Client: The target is a VCBS repeat-containing protein from Pseudomonadota, and its site combines strands and loops with a short piece of helix.

Target sequence: MFKRVAMALSLGVLAACSPPTAGSDGASAGPAEAAAQTPGGAPAGAEAAIMSWARSQFGETNVFEPVDIFYGDFTGDGAPDALAWVLYSGGGNSALLDVALFRNQGGRMTYYRSAADVYGGEPRDVVFANGRITLTSTMPRPGDARCCPTGSENWTIETD

Starting minibinder, 64 residues: MVKFFVNFIRKNASPKIRKKVAYQFRNFSVEELEEIVERLEKDADNPDIAKIIEIVKEEIARQQ

Predicted structure:
């Protein structure tokens, strides 16, 4: 019957237990929905390589952090590759999205390409397969307030 | 600064990105959208870019 009471009444919520991972590792904390895919899965130096690419691509101060990064093998070579959900400043108060794929080649994360048609927020249910990544994002429905989209979309990214 | 968004459109113009860019146009002011039109009109001979310009203009009208 142990329940994350740490959440329950505003205090019992925490009791000792809850989610350090929730806020920091991105995924579920800030919005990443695929928390289970991120624990301990990052190759050494992968986040740094991905962030270096993103900052060089979009401008050092334009990339919104934390960047949601998902790891898995889409090349079939047994090494974890990556998908980065990069939000960056596009002008004014606007955020833009680049869904960037990285290949792990000999322990180095190298930018491969972007999935230009994928959009939305709160990426989740990210599944890596040979030649393909699938995920779900939160999407607005007609009539939604900007802050509060209520729909979702499933995406298939062909990675070859 | 709309330049990164304009560059994204130039590199990826196709029917596949229309919903994405239409969603993101809602995040820009009318002034920024007018700048996007101005910059993209240099490429209006590309039919995919011409369609995106039309979508930007529809959003400008919607915001007014």
């Amino acid at each position: 019957m142990f329940k994350r009471v740490a959440m329950a009444l505003s205090l019992g919520v925490l009791a000792a237990c809850s989610p350090p991972t929730a806020g920091s590792d991105g995924a579920s904390a800030g919005p990443a929905e695929a928390a289970a895919q991120t624990p301990g899965g990052a190759p050494a130096g992968a986040e740094a390589a991905i962030m270096s690419w993103a900052r060089s691509q979009f401008g050092e101060t334009n990339v919104f952090e934390p960047v949601d990064i998902f790891y898995g093998d889409f090349t079939g070579d047994g090494a974890p590759d990556a998908l980065a959900w990069v939000l960056y400043s596009g002008g004014g108060n606007s955020a833009l999205l680049d869904v960037a794929l990285f290949r792990n080649q000999g322990g180095r994360m190298t930018y491969y390409r972007s999935a230009a048609d994928v959009y939305g927020g709160e990426p989740r249910d990210v599944v890596f397969a040979n030649g393909r990544i699938t995920l779900t994002s939160t999407m607005p429905r007609p009539g939604d307030a900007r802050c509060c989209p209520t729909g979702s979309e499933n995406w298939t990214i062909e990675t070859d | 600064m709309v330049k990164f968004f304009v560059n994204f459109i130039r590199k990826n113009a196709s029917p596949k990105i229309r919903k994405k860019v239409a969603y993101q146009f809602r995040n820009f002011s009318v002034e920024e959208l007018e700048e996007i039109v101005e910059r993209l009109e240099k490429d209006a001979d590309n039919p995919d870019i011409a369609k995106i310009i039309e979508i930007v203009k529809e959003e400008i009208a919607r915001q007014q």

How do the two meet?

Consultant: The binder's first helix lies against target F58, Y88, L96 and A116. Its second helix follows the target loop from A116 to Y119 and reaches target S94, P140 and R146. All structures and outcomes here are computed rather than measured, however believable they seem. Each candidate is made from the best design so far, called the reference, and compared with it.

Client: What happens with F4G and K20G together?

Consultant: This candidate ranks worse than the starting design. Binder F4, in helix 1, rests against target F58 and Y88, while binder K20, in helix 2, hydrogen-bonds to the target backbone at L97, A116 and V118. Glycine removes both side chains and tends to loosen helices. No reliable placement emerges for the candidate, and the two effects cannot be separated.

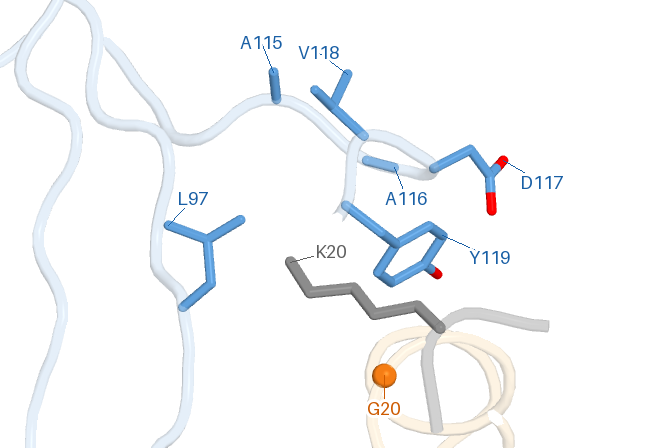
K20G beside target L97 and A115 to Y119, with the old side chain gray, the new one orange and target residues blue. Only one of the repeated predictions is pictured each time, with dashes for its possible hydrogen bonds; a bond that most other predictions lack is treated as absent in the text.

Client: And F4M with K16R?

Consultant: The pair is predicted to bind worse. Methionine replaces the ring beside target F58 and Y88 with a flexible chain, and arginine enlarges the helix 2 residue touching target D117. Hydrophobicity and charge are preserved, yet the docking becomes uncertain. Either mutation could be responsible.

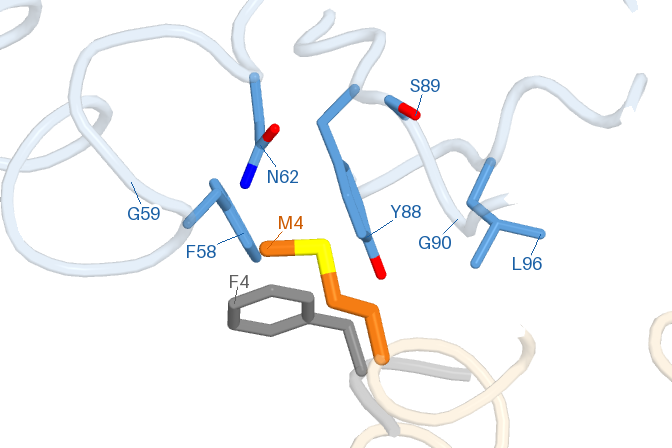
F4M with nearby target residues, including F58, Y88 and L96.

Client: How does K19G do alone?

Consultant: It underperforms in silico. In the reference, this helix 2 lysine lies against target Y119. The new contacts cannot be trusted, but losing that cover for the ring, or making the helix more flexible, could explain the drop.

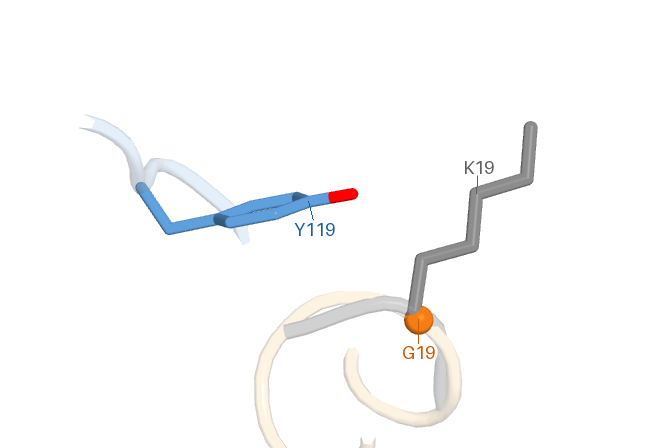
K19G laid onto the reference pose, near target Y119.

Client: What about I17T?

Consultant: That candidate is inferior by the score. Binder I17, in helix 2, makes a nonpolar contact with target A116. Threonine is smaller, more polar and less suited to a helix, so it probably supports this patch less well, though its position is unresolved.

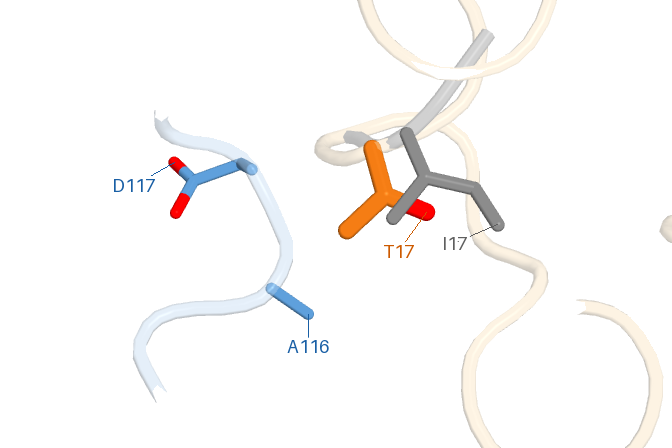
I17T overlaid on the reference pose, beside target A116 and D117.

Client: Where does N27R land?

Consultant: It ranks worse, so the starting design remains the reference. Binder N27, at the end of helix 2, touches target S94 and shares a backbone hydrogen bond with it. With arginine there is no dependable arrangement. A long, positive side chain may be unwelcome so near target R146.

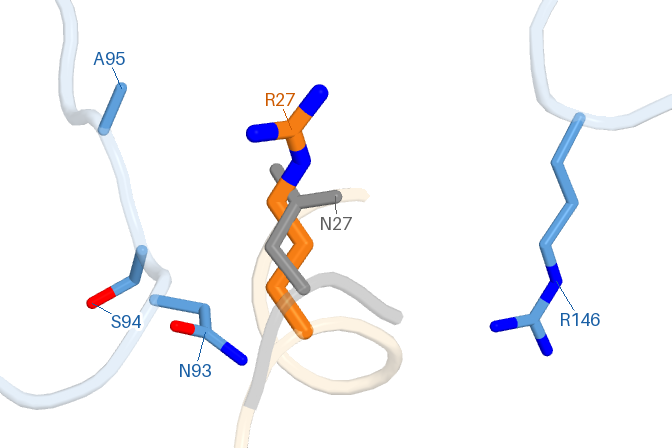
N27R among target N93, S94, A95 and R146.

Client: What does R26Q do?

Consultant: It is predicted to bind better. This helix 2 position keeps its backbone hydrogen bond to target R146, and glutamine now also nestles against that arginine. Removing a positive charge plausibly eases repulsion, outweighing the loss of the backbone hydrogen bond between binder N27 and target S94. R26Q is carried forward in the new reference.

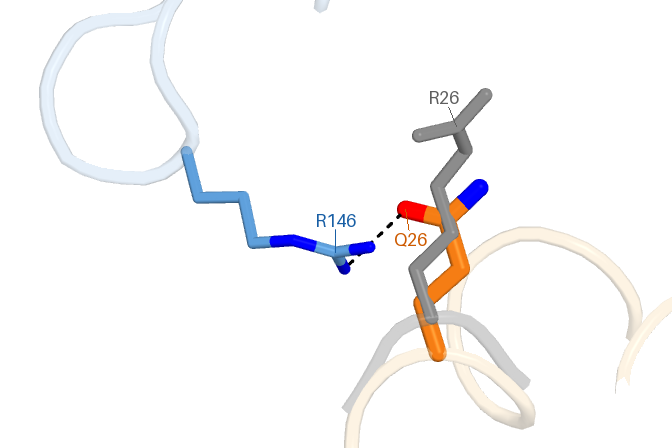
R26Q next to target R146.

Client: How does K19G fare on this background?

Consultant: It ranks far worse. Binder K19 now forms a salt bridge with target E153, which glycine cannot make, and the candidate has no well-defined placement. Glycine has lost out with the lysine facing different partners, so helix stability may matter along with the contact.

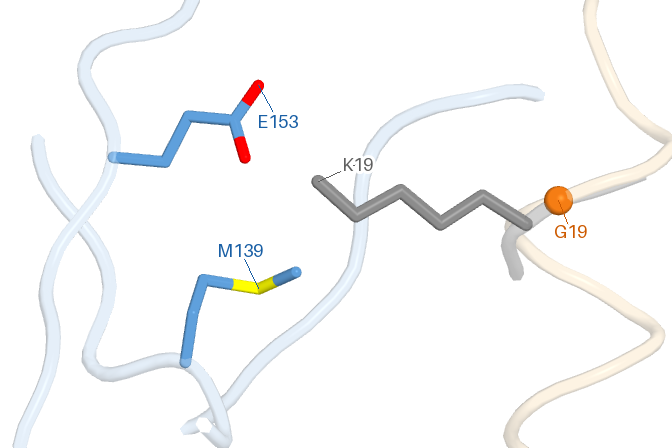
K19G superimposed on the reference pose, with target M139 and E153.

Client: And K3E?

Consultant: This one underperforms badly in silico. Binder K3, in helix 1, has no consistent partner on the target, and the glutamate version cannot be placed reliably. The contacts do not explain the result, although reversing a charge could alter the fold or longer-range electrostatics.

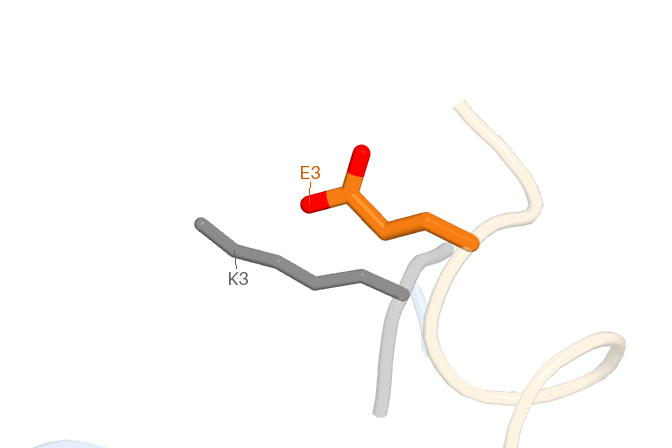
K3E, with no target residue close enough to be drawn.

Client: What comes of K20I?

Consultant: The candidate is predicted to bind far worse. Binder K20 runs along target D117, V118 and Y119 while hydrogen-bonding to the target backbone at L97, A116 and V118. A lysine's amino group suits exposed backbone carbonyls, whereas isoleucine has neither the reach nor a side-chain donor. That probably explains why no convincing complex emerges.

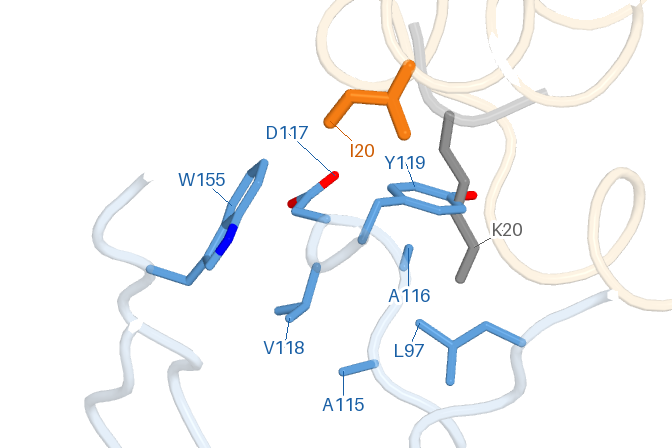
K20I amid target L97, A115 to Y119 and W155.

Client: How about M1L with F25A?

Consultant: Together they rank far better, and both enter the reference. At the binder's N-terminus, methionine touches target G91, whereas leucine meets target F58, Y88 to G90 and S94 to L96. Position 25, in helix 2, has no persistent target contact with either side chain. The binder also shifts: its K19 gains target Y119, its Y23 trades target M139 for G120, its Q24 leaves target Y119, and its K20 loses the hydrogen bond to target L97. This comparison alone cannot divide the credit.

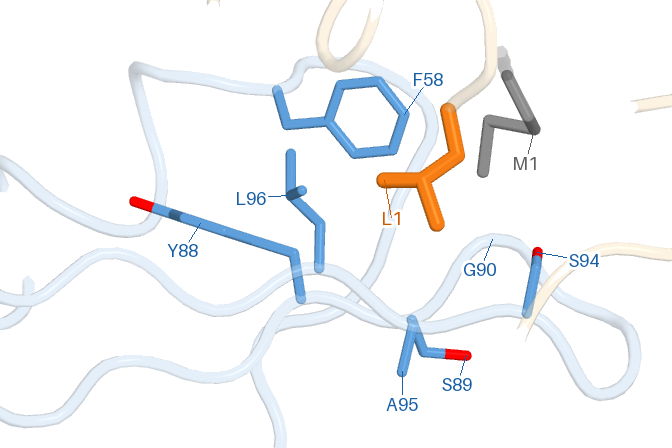
M1L with target F58, Y88 to G90 and S94 to L96.

Client: What is the result for K19Y and F28R?

Consultant: That combination is far inferior by the score. Binder K19 leans on target Y119, and binder F28, in the loop after helix 2, touches target S94. One mutation swaps a flexible charged chain for a ring, and the other puts a charge near the strand bearing hydrophobic target L96. Either might disturb the fit, but the resulting geometry is too uncertain to say.

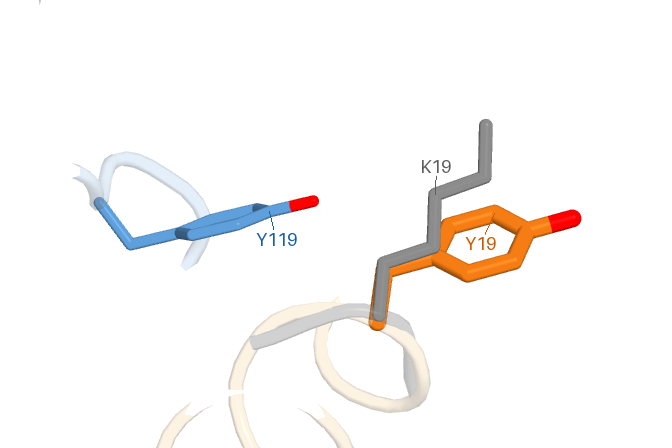
K19Y laid onto the reference pose, beside target Y119.

Client: And F4I?

Consultant: It ranks worse. Isoleucine touches target F58 and L96, just as phenylalanine does in the reference. Binder L1 loses target F58, while binder K20 regains its bond to target L97 and binder F28 gains target L96. Those mixed changes settle little, but a broad aromatic ring may fill this hydrophobic patch better than a branched chain.

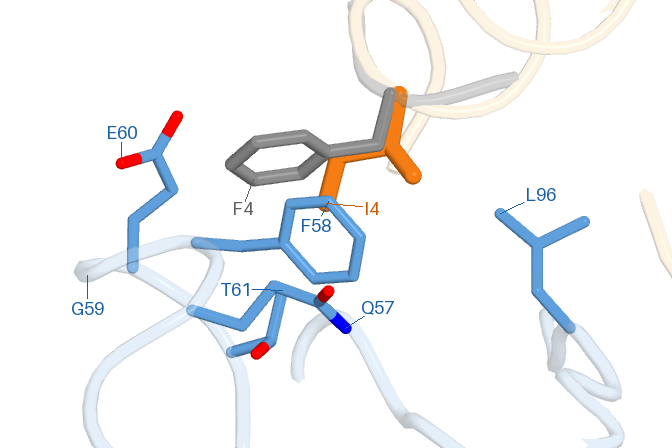
F4I near target Q57 to T61 and L96.

Client: What happens with L1M?

Consultant: It outperforms the reference in silico and takes its place. Methionine only grazes target G90 and G91, giving up leucine's broad contact. Elsewhere, binder K20 and N27 gain hydrogen bonds to the target backbone at L97 and A95, respectively, and binder F28 gains target L96, so the rest of the interface may seat better. With methionine restored, F25A is the only difference from the R26Q candidate. That credits the large gain to F25A, presumably through the binder's own shape or packing.

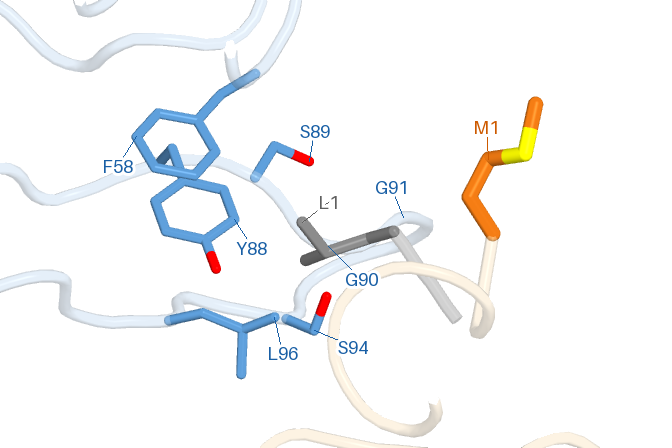
L1M with surrounding target residues, including F58, Y88, G90, G91 and L96.

Client: How do V2Q and K20W fare together?

Consultant: They rank far worse. Binder V2, in helix 1, merely brushes target G90, whereas binder K20 bonds to the target backbone at L97, A116 and V118. Bulky tryptophan is unlikely to reproduce that network, and no trustworthy docking results. K20I makes position 20 the likelier cause, but V2Q is not cleared.

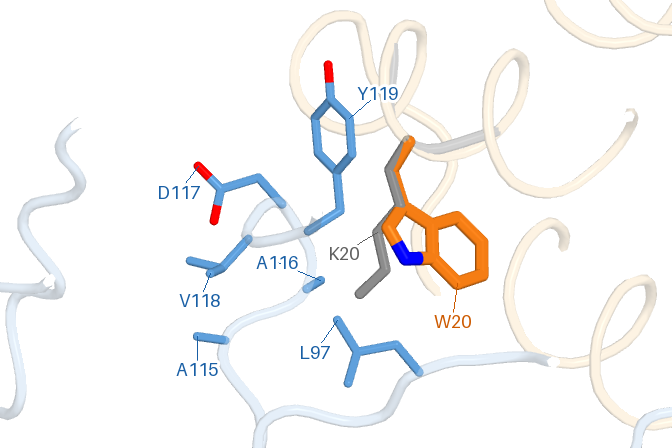
K20W overlaid on the reference pose, with target L97 and A115 to Y119.

Client: What about Y23N?

Consultant: It ranks about the same and is not kept. In helix 2, tyrosine spans target Y119, G120 and P140, while asparagine reaches only Y119. Binder K19 trades target Y119 for a salt bridge with target E153, binder Q24 picks up target Y119, and binder K20 loses its packing against target D117 and V118. The gains may offset the losses.

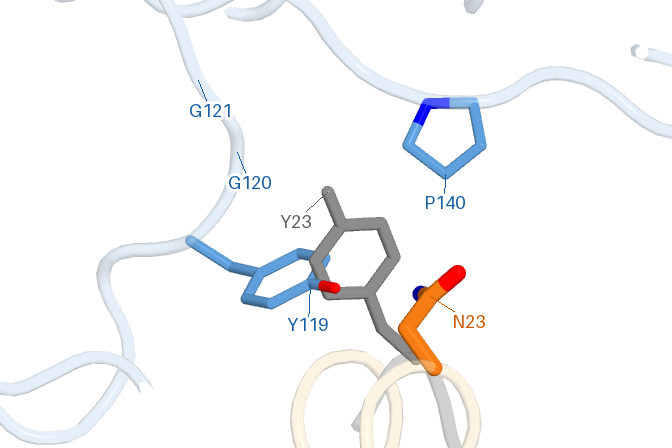
Y23N beside target Y119, G120, G121 and P140.

Client: Where does Q24W land?

Consultant: It is predicted to bind much worse. Binder Q24, in helix 2, sits against target L96 and hydrogen-bonds to the backbone of target L97. Tryptophan probably crowds this spot and forfeits the bond, though the candidate's structure is too uncertain to confirm it.

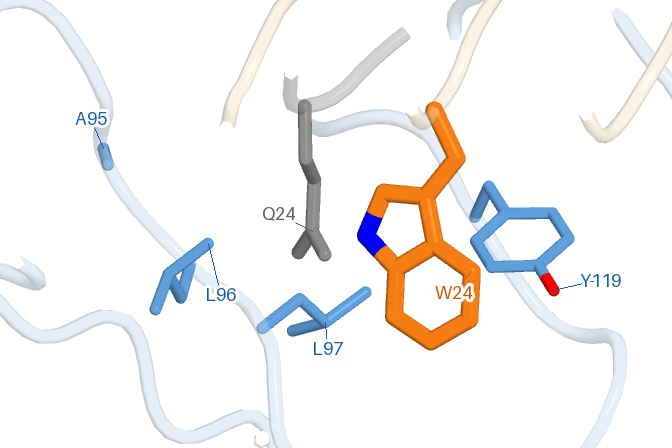
Q24W among target A95, L96, L97 and Y119.

Client: And N27E?

Consultant: By the score it is level with the reference, which stays. Glutamate retains the contact with target S94 and the hydrogen bond to the backbone of target A95, while the hydrogen bond to target R146 becomes a salt bridge. The cost of drawing a charge out of water may cancel the added attraction.

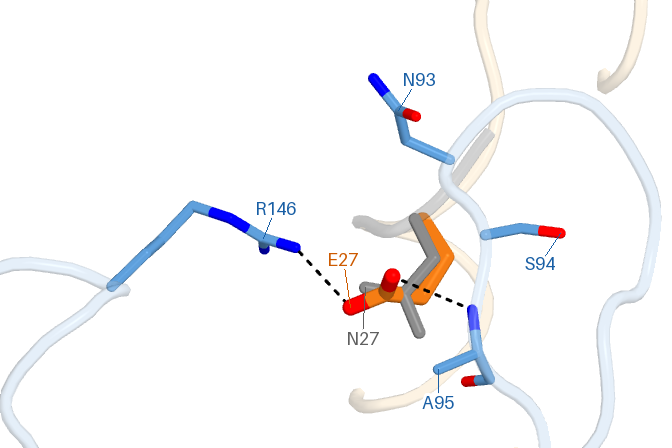
N27E with target N93, S94, A95 and R146.

Client: What does V2I do?

Consultant: Predicted binding is essentially unchanged, so valine stays. The light touch on target G90 becomes a hydrogen bond between backbones, which does not use isoleucine's side chain. Meanwhile, binder Q26 and N27 lose their hydrogen bonds to target R146, perhaps balancing the gain.

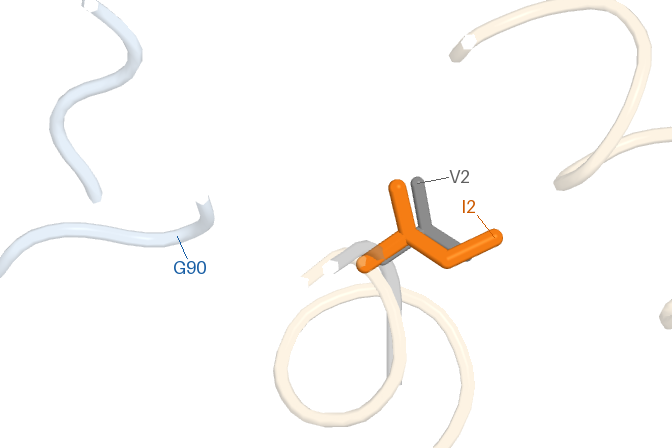
V2I next to target G90.

Client: How does R62A fare?

Consultant: It performs about equally in silico and is not adopted. Binder R62, in helix 4, lies near the like-charged target R146 in the starting design. In the present background neither arginine nor alanine keeps a target contact, so there may be little repulsion to relieve.

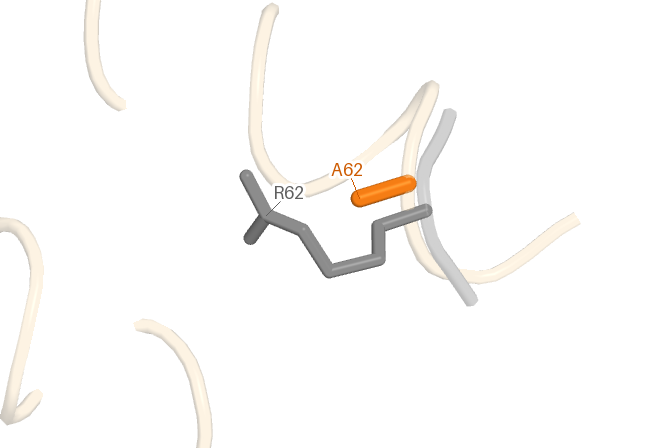
R62A, with no target residue near enough to appear.

Client: Which design is best overall?

Consultant: The L1M candidate, which differs from the start only by F25A and R26Q. It ranks far better than the start, and its interface is predicted with confidence.

Its sequence: MVKFFVNFIRKNASPKIRKKVAYQAQNFSVEELEEIVERLEKDADNPDIAKIIEIVKEEIARQQ

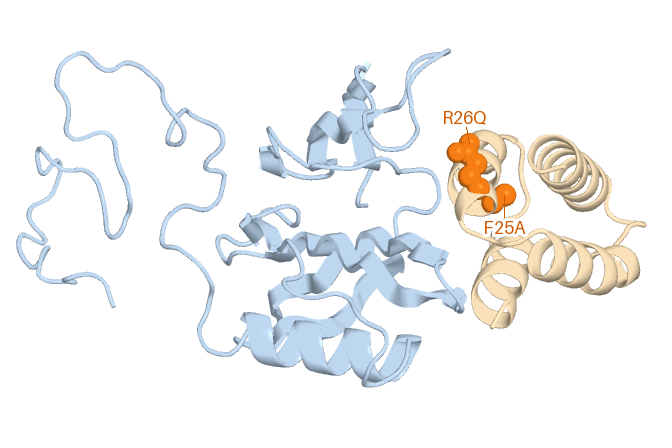
The whole final complex, with the target pale blue, the binder pale orange and the side chains changed by F25A and R26Q as orange spheres.

Client: So what does this target want from a binder?

Consultant: The predictions favor slender hydrogen-bonding side chains that reach its exposed backbone: binder K20 for target L97, A116 and V118, and binder Q24 for target L97. Around them they favor hydrophobic support, with phenylalanine at binder position 4 against target F58 and Y88, and isoleucine at 17 against target A116. Binder F5, F8 and F28 extend that surface, although no candidate isolates their contributions.

Near target R146, they favor glutamine over arginine at binder position 26, and asparagine or glutamate at 27. They also prefer alanine to phenylalanine at binder position 25 and methionine to leucine at 1, so the extent of direct contact is a poor guide by itself. Binder positions 2, 23 and 62 tolerate isoleucine, asparagine and alanine, respectively. The changes to avoid in the binder, by these predictions, are replacing K20, a bulky ring at 24, glycine at 19, charge reversal at 3, and arginine facing target R146.